# Side-chain swaps in a nanobody against a bacterial coiled-coil protein

The target is a coiled coil domain-containing protein from a Deltaproteobacteria bacterium.

Target sequence: MLRKAYLKKLESRLEDWVDEISRIRGEAEKAKADMKITYREQLEVLRSRQERALERIRELRDAGAGNWGKFKSSAEGAVEDLKKAVEDAIAKLRKSA

Starting nanobody, numbered sequentially along the chain: QVQLVQSGGGLVQAGGSLRLSCAASVRNVFIFKMGWYRQAPGKQRELVADISIVGSTNYADSGKGRFTISRDNAKNTVYLQMNRLKPEDTAVYYCHAGWGYKSSGEAWGQGTQVTVSS

Modelled complex:
């Protein structure tokens, strides 16, 4: 797989999780008062992980051929960490409901 | 949701330059991709350039080498610098924002006229 095509694929994976965060944010607007703090706490975690994933993908975009593998592994890890954070947030919000 | 407000069009002589701006006002949405399309009279709307949240750019052949897209994520604003303009660049230019899988969510700006006289 060409490096540019791989980068686009990784960006697409990131977008899927960012879309899920947007859905959670919409839920937070409709949430009952006793749940709003829980949503805010989870959304702050997700925002942080999203920013990390964006930065690692940006670094991969800018990486040269000699460093590609290192930056690829780092970006993949950050997107996987974001995925897990979203899944954990959904589980916590479900338990609290 | 997403509201896009454009500025920066107008009339310019061939060989001249223009810079288009488009600011997004967003609620509960992360805009992954922003870009510019154009539509000349009697023609279909076509992509000019787009840019992802991480800065990956894509340019249509018609403006490649003359147009530069850039993005300020803090301001949710996208810019199109158009240099060495030709009469063929005359069109209404539309800002576009996309999010979700395969851009399932999208918004369009109001359009701005760019007229390049010979």
């Amino acid at each position: 797989m060409l490096r540019k095509a791989y980068l686009k694929k990784l960006e697409s994976r990131l977008e899927d999780w960012v879309d899920e965060i947007s859905r959670i944010r919409g839920e937070a607007e409709k949430a009952k008062a006793d749940m709003k703090i829980t949503y805010r706490e989870q959304l702050e975690v997700l925002r942080s992980r999203q920013e990390r994933a964006l930065e690692r993908i940006r670094e991969l975009r800018d990486a040269g051929a000699g460093n590609w593998g290192k930056f690829k592994s780092s970006a993949e890890g950050a997107v996987e960490d974001l995925k897990k954070a979203v899944e954990d947030a959904i589980a916590k919000l479900r338990k609290s409901a | 949701q997403v509201q896009l407000v454009q500025s920066g069009g107008g009339l310019v002589q061939a060989g001249g330059s223009l810079r288009l701006s488009c600011a997004a006002s967003v609620r509960n949405v992360f805009i992954f991709k922003m870009g510019w399309y154009r539509q000349a009279p009697g023609k279909q709307r076509e992509l000019v350039a787009d840019i992802s949240i991480v800065g990956s750019t894509n340019y249509a052949d018609s403006g490649k080498g003359r147009f530069t897209i850039s993005r300020d994520n803090a301001k949710n604003t996208v810019y199109l610098q158009m240099n060495r303009l030709k009469p063929e660049d005359t069109a209404v230019y539309y800002c576009h924002a996309g999010w979700g899988y395969k851009s399932s969510g999208e918004a369009w700006g109001q359009g701005t006229q760019v007229t390049v006289s010979s």

All structures and binding effects here are model predictions, and experiments might show otherwise.

## Round 1: F32Y+I53V

The double swap F32Y+I53V is predicted to impair binding. In the starting nanobody, F32 in CDR1 rests against target E11, L14 and E15, while I53 in CDR2 meets target L54. The variant adds a hydroxyl to one side chain, shortens the other, and cannot be placed reliably on the target. Either change could disturb nonpolar packing, and the start remains the working design.

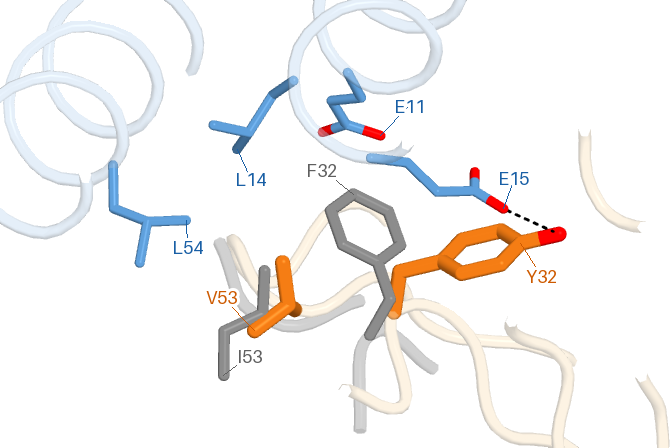
F32Y+I53V beside target E11, L14, E15 and L54, with old side chains in gray, new ones in orange and target residues in blue. Dashes in these pictures mark polar contacts in a single prediction; a bond that most other predictions lack is treated as absent in the text.

## Round 2: N28W+W99F

Computed binding goes down with N28W+W99F. N28 in CDR1 lies against target R25 and E29 and hydrogen-bonds to the latter, whereas W99 in CDR3 has no consistent partner. The variant's position is uncertain. Trading a small amide for a bulky indole may cost the bond to E29, but the two swaps cannot be judged separately.

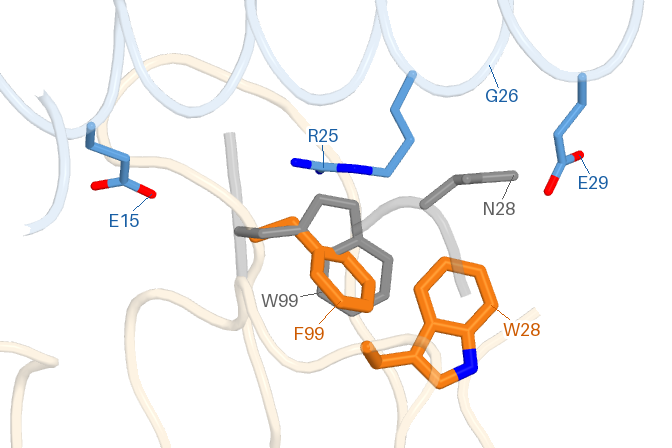
N28W+W99F overlaid on the working design's pose, with target E15, R25, G26 and E29.

## Round 3: N28I

With N28I alone, the nanobody is predicted to bind worse. Isoleucine's side chain cannot donate the hydrogen bond that asparagine offers target E29, and no dependable binding geometry emerges. This suggests that the polar contact is useful in the starting arrangement of the loops.

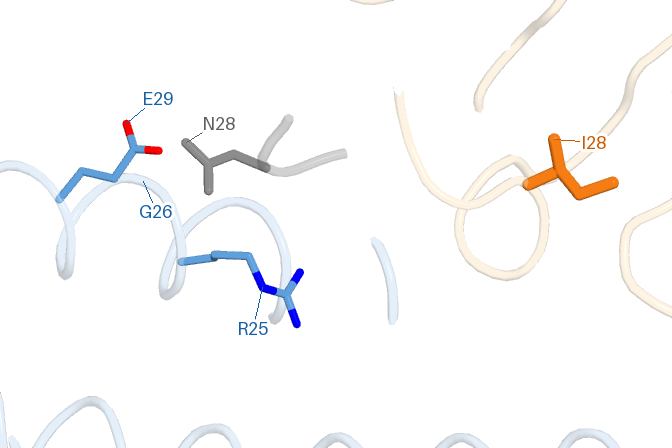
N28I overlaid on the working design's pose, near target R25, G26 and E29.

## Round 4: G100S+Y101L

In CDR3, G100S+Y101L lowers computed binding. Binder G100 only grazes target E15 and D19, and binder Y101 just reaches target D16. Such faint contacts do not explain the loss, and the variant gives no trustworthy complex for comparison. Glycine's backbone freedom may matter to the shape of the loop.

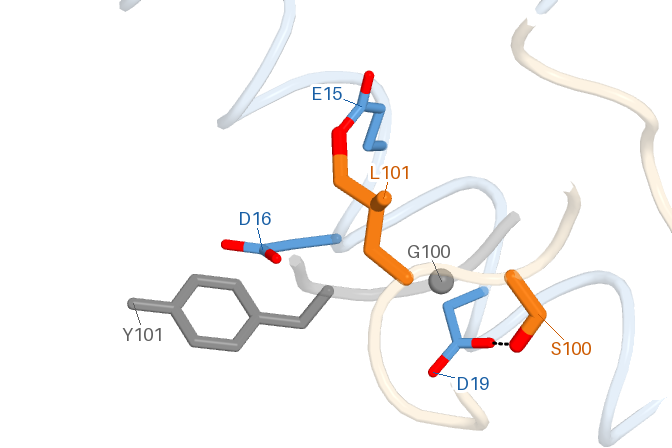
G100S+Y101L with target E15, D16 and D19.

## Round 5: S56Y

S56Y is predicted to impair binding. The small hydroxyl side chain of S56 in CDR2 hydrogen-bonds to target E11, while the tyrosine variant finds no well-defined position. Tyrosine also has a hydroxyl, but carries it at the far end of a ring, probably too far out to make the same bond.

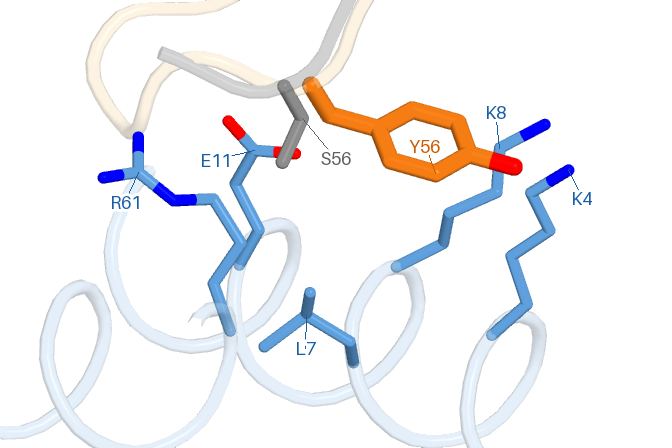
S56Y with target K4, L7, K8, E11 and R61.

## Round 6: Y101V

Computed binding is essentially unchanged by Y101V. Tyrosine's glancing contact with target D16 gives way to a hydrogen bond between the valine backbone and target D19. The ring appears dispensable in this pose, but the swap brings no advantage and is not kept.

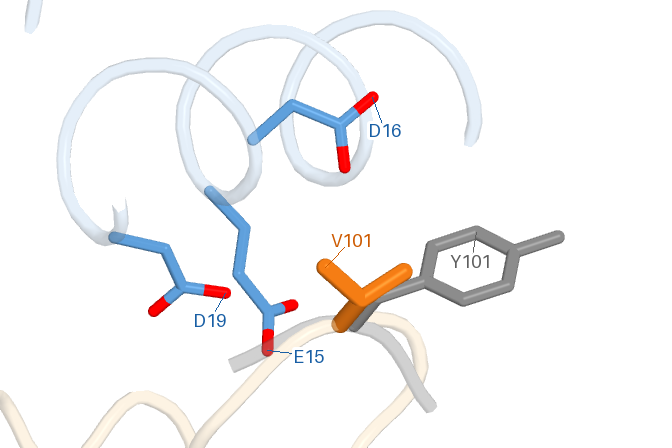
Y101V near target E15, D16 and D19.

## Round 7: I53F+G55S

The CDR2 variant I53F+G55S is predicted to bind worse. Beforehand, binder I53 sits against target L54 and binder G55 brushes target R61; afterwards, the complex is poorly defined. A rigid ring may fit badly beside L54, or serine may strain a loop that suits glycine. The round does not distinguish these possibilities.

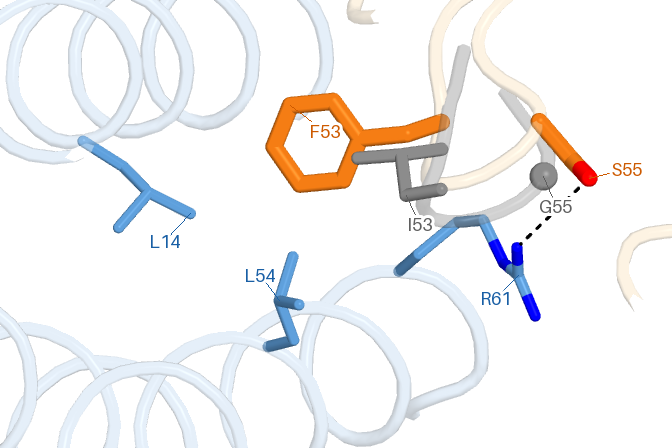
I53F+G55S with target L14, L54 and R61.

## Round 8: S56G+G100E

S56G+G100E sends computed binding down, and the variant has no reliable placement. Glycine at binder position 56 removes the hydroxyl that bonds to target E11. Glutamate at position 100 brings negative charge close to target E15 and D19. A lost bond and charge repulsion are both plausible causes.

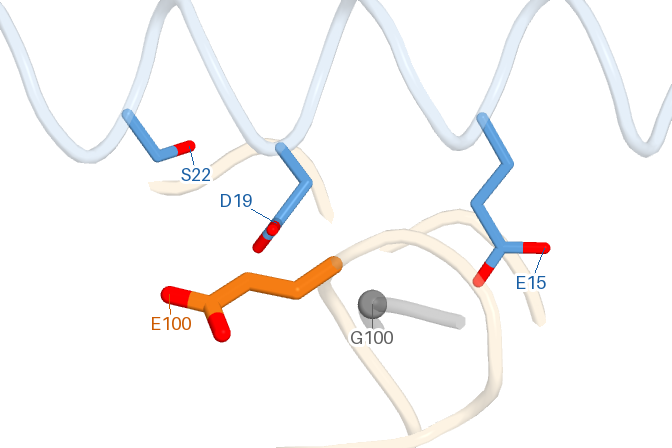
G100E overlaid on the working design's pose, with target E15, D19 and S22.

## Round 9: F30T

F30T is predicted to improve binding. Phenylalanine at this CDR1 position contacts target V18 and Q50. Threonine gives up Q50, stays against V18 and gains a backbone hydrogen bond to target S22. The smaller side chain may let the main chain approach the helix more closely. F30T enters the working design.

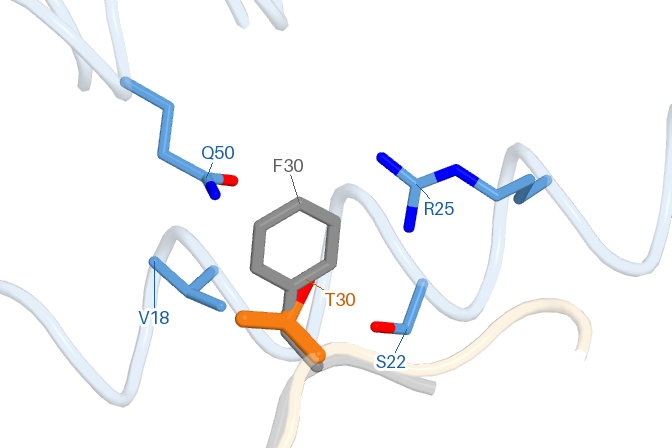
F30T with target V18, S22, R25 and Q50.

## Round 10: N28I

Made alongside T30, N28I is predicted to impair binding severely. Binder N28 still contacts target R25 and hydrogen-bonds to E29 in the working design, and the isoleucine variant again cannot be positioned with confidence. The pose apparently continues to rely on the asparagine, which stays.

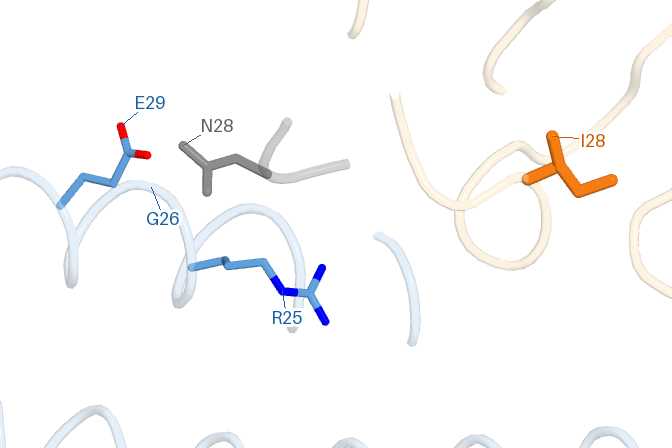
N28I overlaid on the pose of the F30T design, with target R25, G26 and E29.

## Round 11: F32H+V54A

Computed binding goes up with F32H+V54A, and the nanobody shifts on the target. Where binder F32 lay against target E11, L14 and E15, H32 meets V18 and D19 and hydrogen-bonds to S22. Binder V54 contacted target E11, L54 and I57; A54 contacts E11 and E15 and keeps the backbone hydrogen bond to R61.

The shift reaches other residues too. Binder S52 now touches and hydrogen-bonds to target E15, and binder I53 reaches target V18. Meanwhile binder R27 loses its salt bridge to target E29, and N28 loses its hold on target R25 and E29. A ring that can hydrogen-bond plausibly suits this polar surface, though neither swap can be credited alone. Both are carried forward.

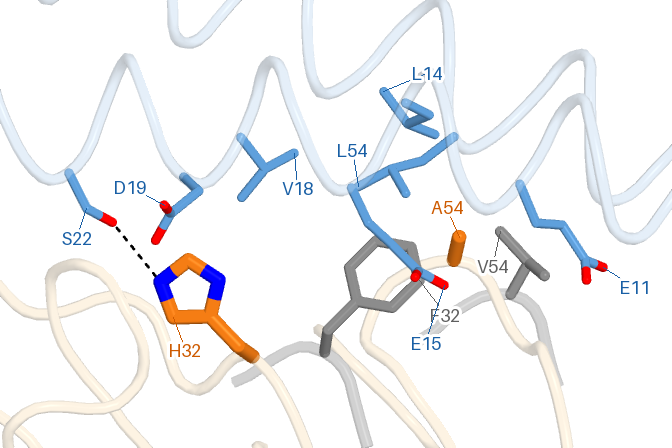
F32H+V54A with target E11, L14, E15, V18, D19, S22 and L54.

## Round 12: S52N

The S52N variant is predicted to bind far worse. Serine at this CDR2 position bonds to target E15, whereas asparagine bonds to target E11 in a shifted pose. Binder R27 and N28 regain their links to target E29, but H32 loses target V18, D19 and S22. The longer side chain may push the nanobody out of an arrangement that the recovered contacts cannot replace.

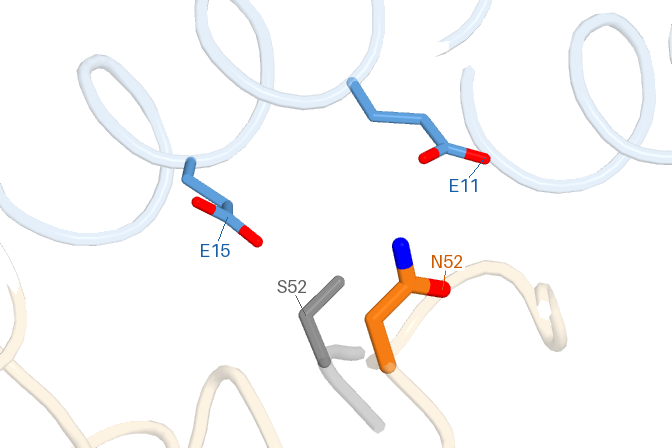
S52N beside target E11 and E15.

## Round 13: Y101G

Computed binding drops sharply with Y101G. In the present working design, binder Y101 lies across target D19, S22 and R23, a much fuller role than it had in round 6. Glycine removes that surface and may loosen CDR3, and no convincing complex results. A position's importance seems to change with the pose.

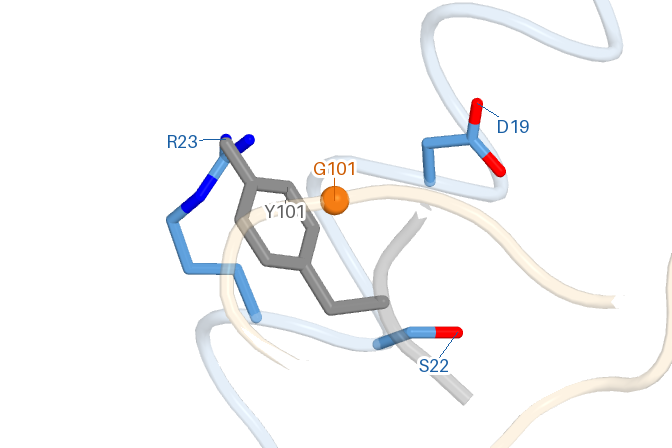
Y101G with target D19, S22 and R23.

## Round 14: Y101H

Y101H is also predicted to impair binding greatly. Histidine hydrogen-bonds to target D16 instead of covering D19, S22 and R23. Binder H32 gains contact with target E15 but loses its bond to S22, and CDR2 loses packing against target E15 and V18. The smaller, more polar ring apparently cannot support this pose as tyrosine does.

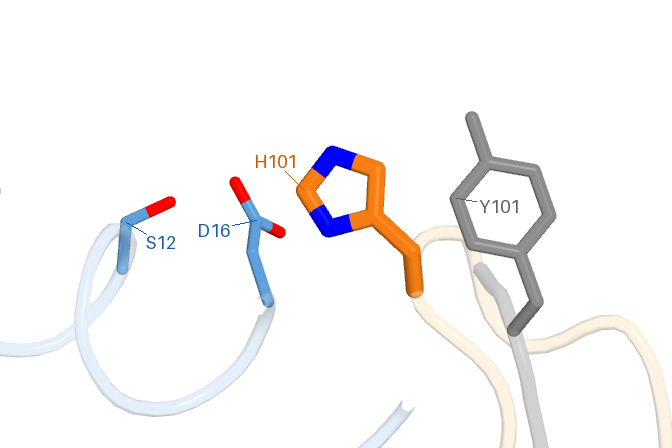
Y101H near target S12 and D16, with the earlier binder overlaid on the new pose.

## Round 15: S52T+K102R

With S52T+K102R, computed binding goes down steeply. T52 bonds to target E11 in place of E15. In CDR3, K102 had a backbone hydrogen bond to target D19, while R102 has no lasting contact. As the pose moves, binder T30 engages target V18 and S22, but H32 loses both and I53 leaves V18. The resemblance to round 12 suggests little room for enlargement at binder position 52, although K102R may contribute.

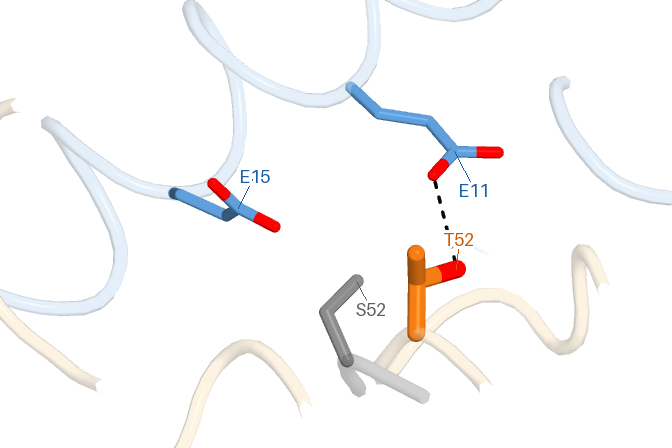
S52T beside target E11 and E15.

## Round 16: N28I+Y101P

N28I+Y101P is predicted to improve binding. Binder N28 by now only skims target R25 and E29, whereas I28 settles against R25, G26 and E29 and makes a backbone hydrogen bond to R25. P101 gives up tyrosine's broad contact and merely brushes target D19. In the shifted pose, binder R27 recovers its salt bridge to target E29 and T30 returns to target V18 and S22, while H32 loses its packing on target V18 and D19 and its bond to S22.

N28I lowered computed binding in rounds 3 and 10, when asparagine had a hydrogen bond to lose. Here that bond is already gone, and isoleucine may exploit the space over target G26, which lacks a side chain. A firmer CDR1 could in turn make tyrosine unnecessary, but proline is never tested alone. Both swaps join the working design.

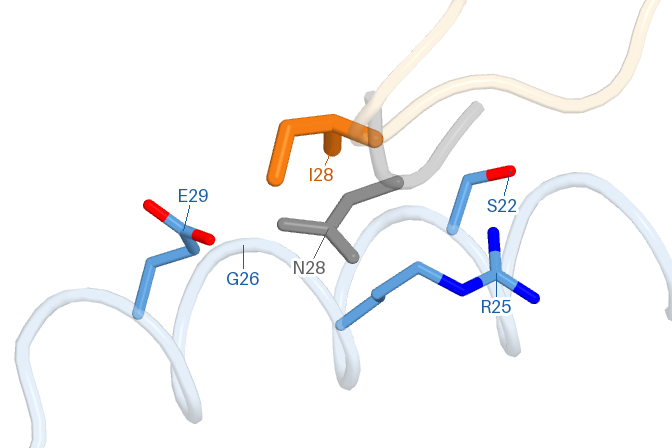
N28I with target S22, R25, G26 and E29, the earlier binder overlaid on the new pose.

## Round 17: I53L

With I53L, the nanobody is predicted to bind better. Isoleucine touches target L54 in the current pose, and leucine reaches both L54 and V18. The two side chains are alike in size and hydrophobicity, so the gain probably comes from shape: branching farther from the backbone lets leucine span these nonpolar residues. The swap is kept.

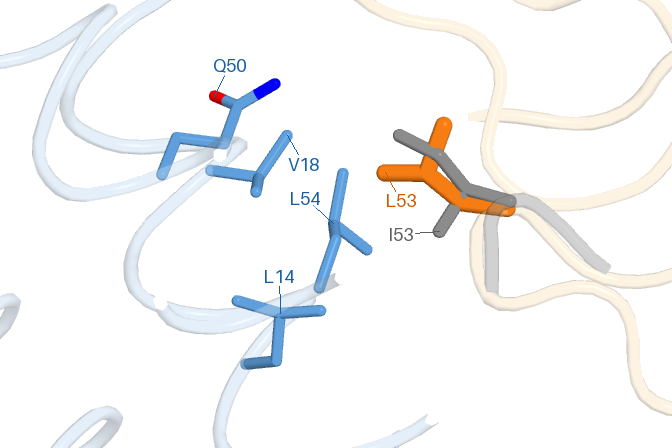
I53L with target L14, V18, Q50 and L54.

## Round 18: L53E

Computed binding falls heavily with L53E. Leucine's contacts with target V18 and L54 give way to a complex too uncertain to interpret. Burying a carboxylate against these side chains would strip away its water without supplying a polar partner, a likely reason for the loss. The working design retains L53.

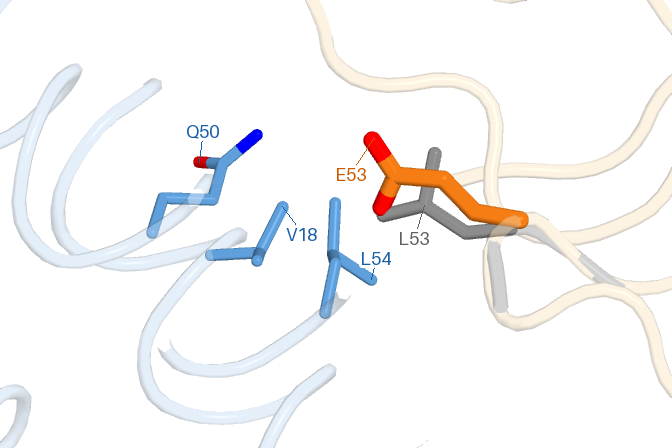
L53E overlaid on the working design's pose, with target V18, Q50 and L54.

## The combined design: N28I+F30T+F32H+I53L+V54A+Y101P

The best design overall comes from round 17 and is predicted to bind far better than the start, with a confidently modelled interface.

Final sequence: QVQLVQSGGGLVQAGGSLRLSCAASVRIVTIHKMGWYRQAPGKQRELVADISLAGSTNYADSGKGRFTISRDNAKNTVYLQMNRLKPEDTAVYYCHAGWGPKSSGEAWGQGTQVTVSS

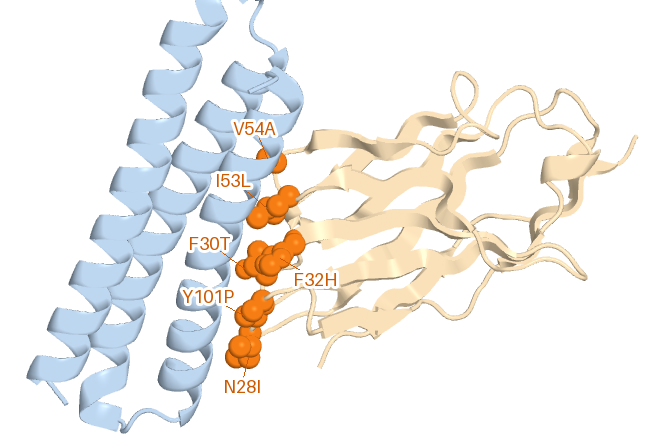
The whole final complex, with the target in pale blue, the binder in pale orange and side chains that differ from the start as orange spheres.

## What the target wants from a binder

The predictions favor an interface carried by CDR1 and CDR2, with a small hydrophobic centre and polar contacts around it. At the centre, binder position 53 wants an aliphatic side chain, with leucine the best of those tried for spanning target V18 and L54.

In CDR1, a positive R27 pairs with target E29, and a nonpolar I28 covers target R25, G26 and E29 while its backbone bonds to S22 and R25. A compact T30 touches target V18 and bonds through its backbone to S22. The polar ring of H32 rests on target E15 and hydrogen-bonds to D19. In CDR2, small residues surround the leucine: S52 and S56 hydrogen-bond to target E11, and A54 lies against target E11 and I57 with a backbone bond to R61.

The predictions disfavor negative charge at binder position 53 and larger replacements for the serines at 52 and 56. Positions 28 and 101 depend on context. Isoleucine at 28 is disfavored while asparagine there bonds to target E29, and glycine or histidine at 101 is disfavored while tyrosine lies across the helix. I28 and P101 are favored as a pair, on a design already carrying T30, H32 and A54.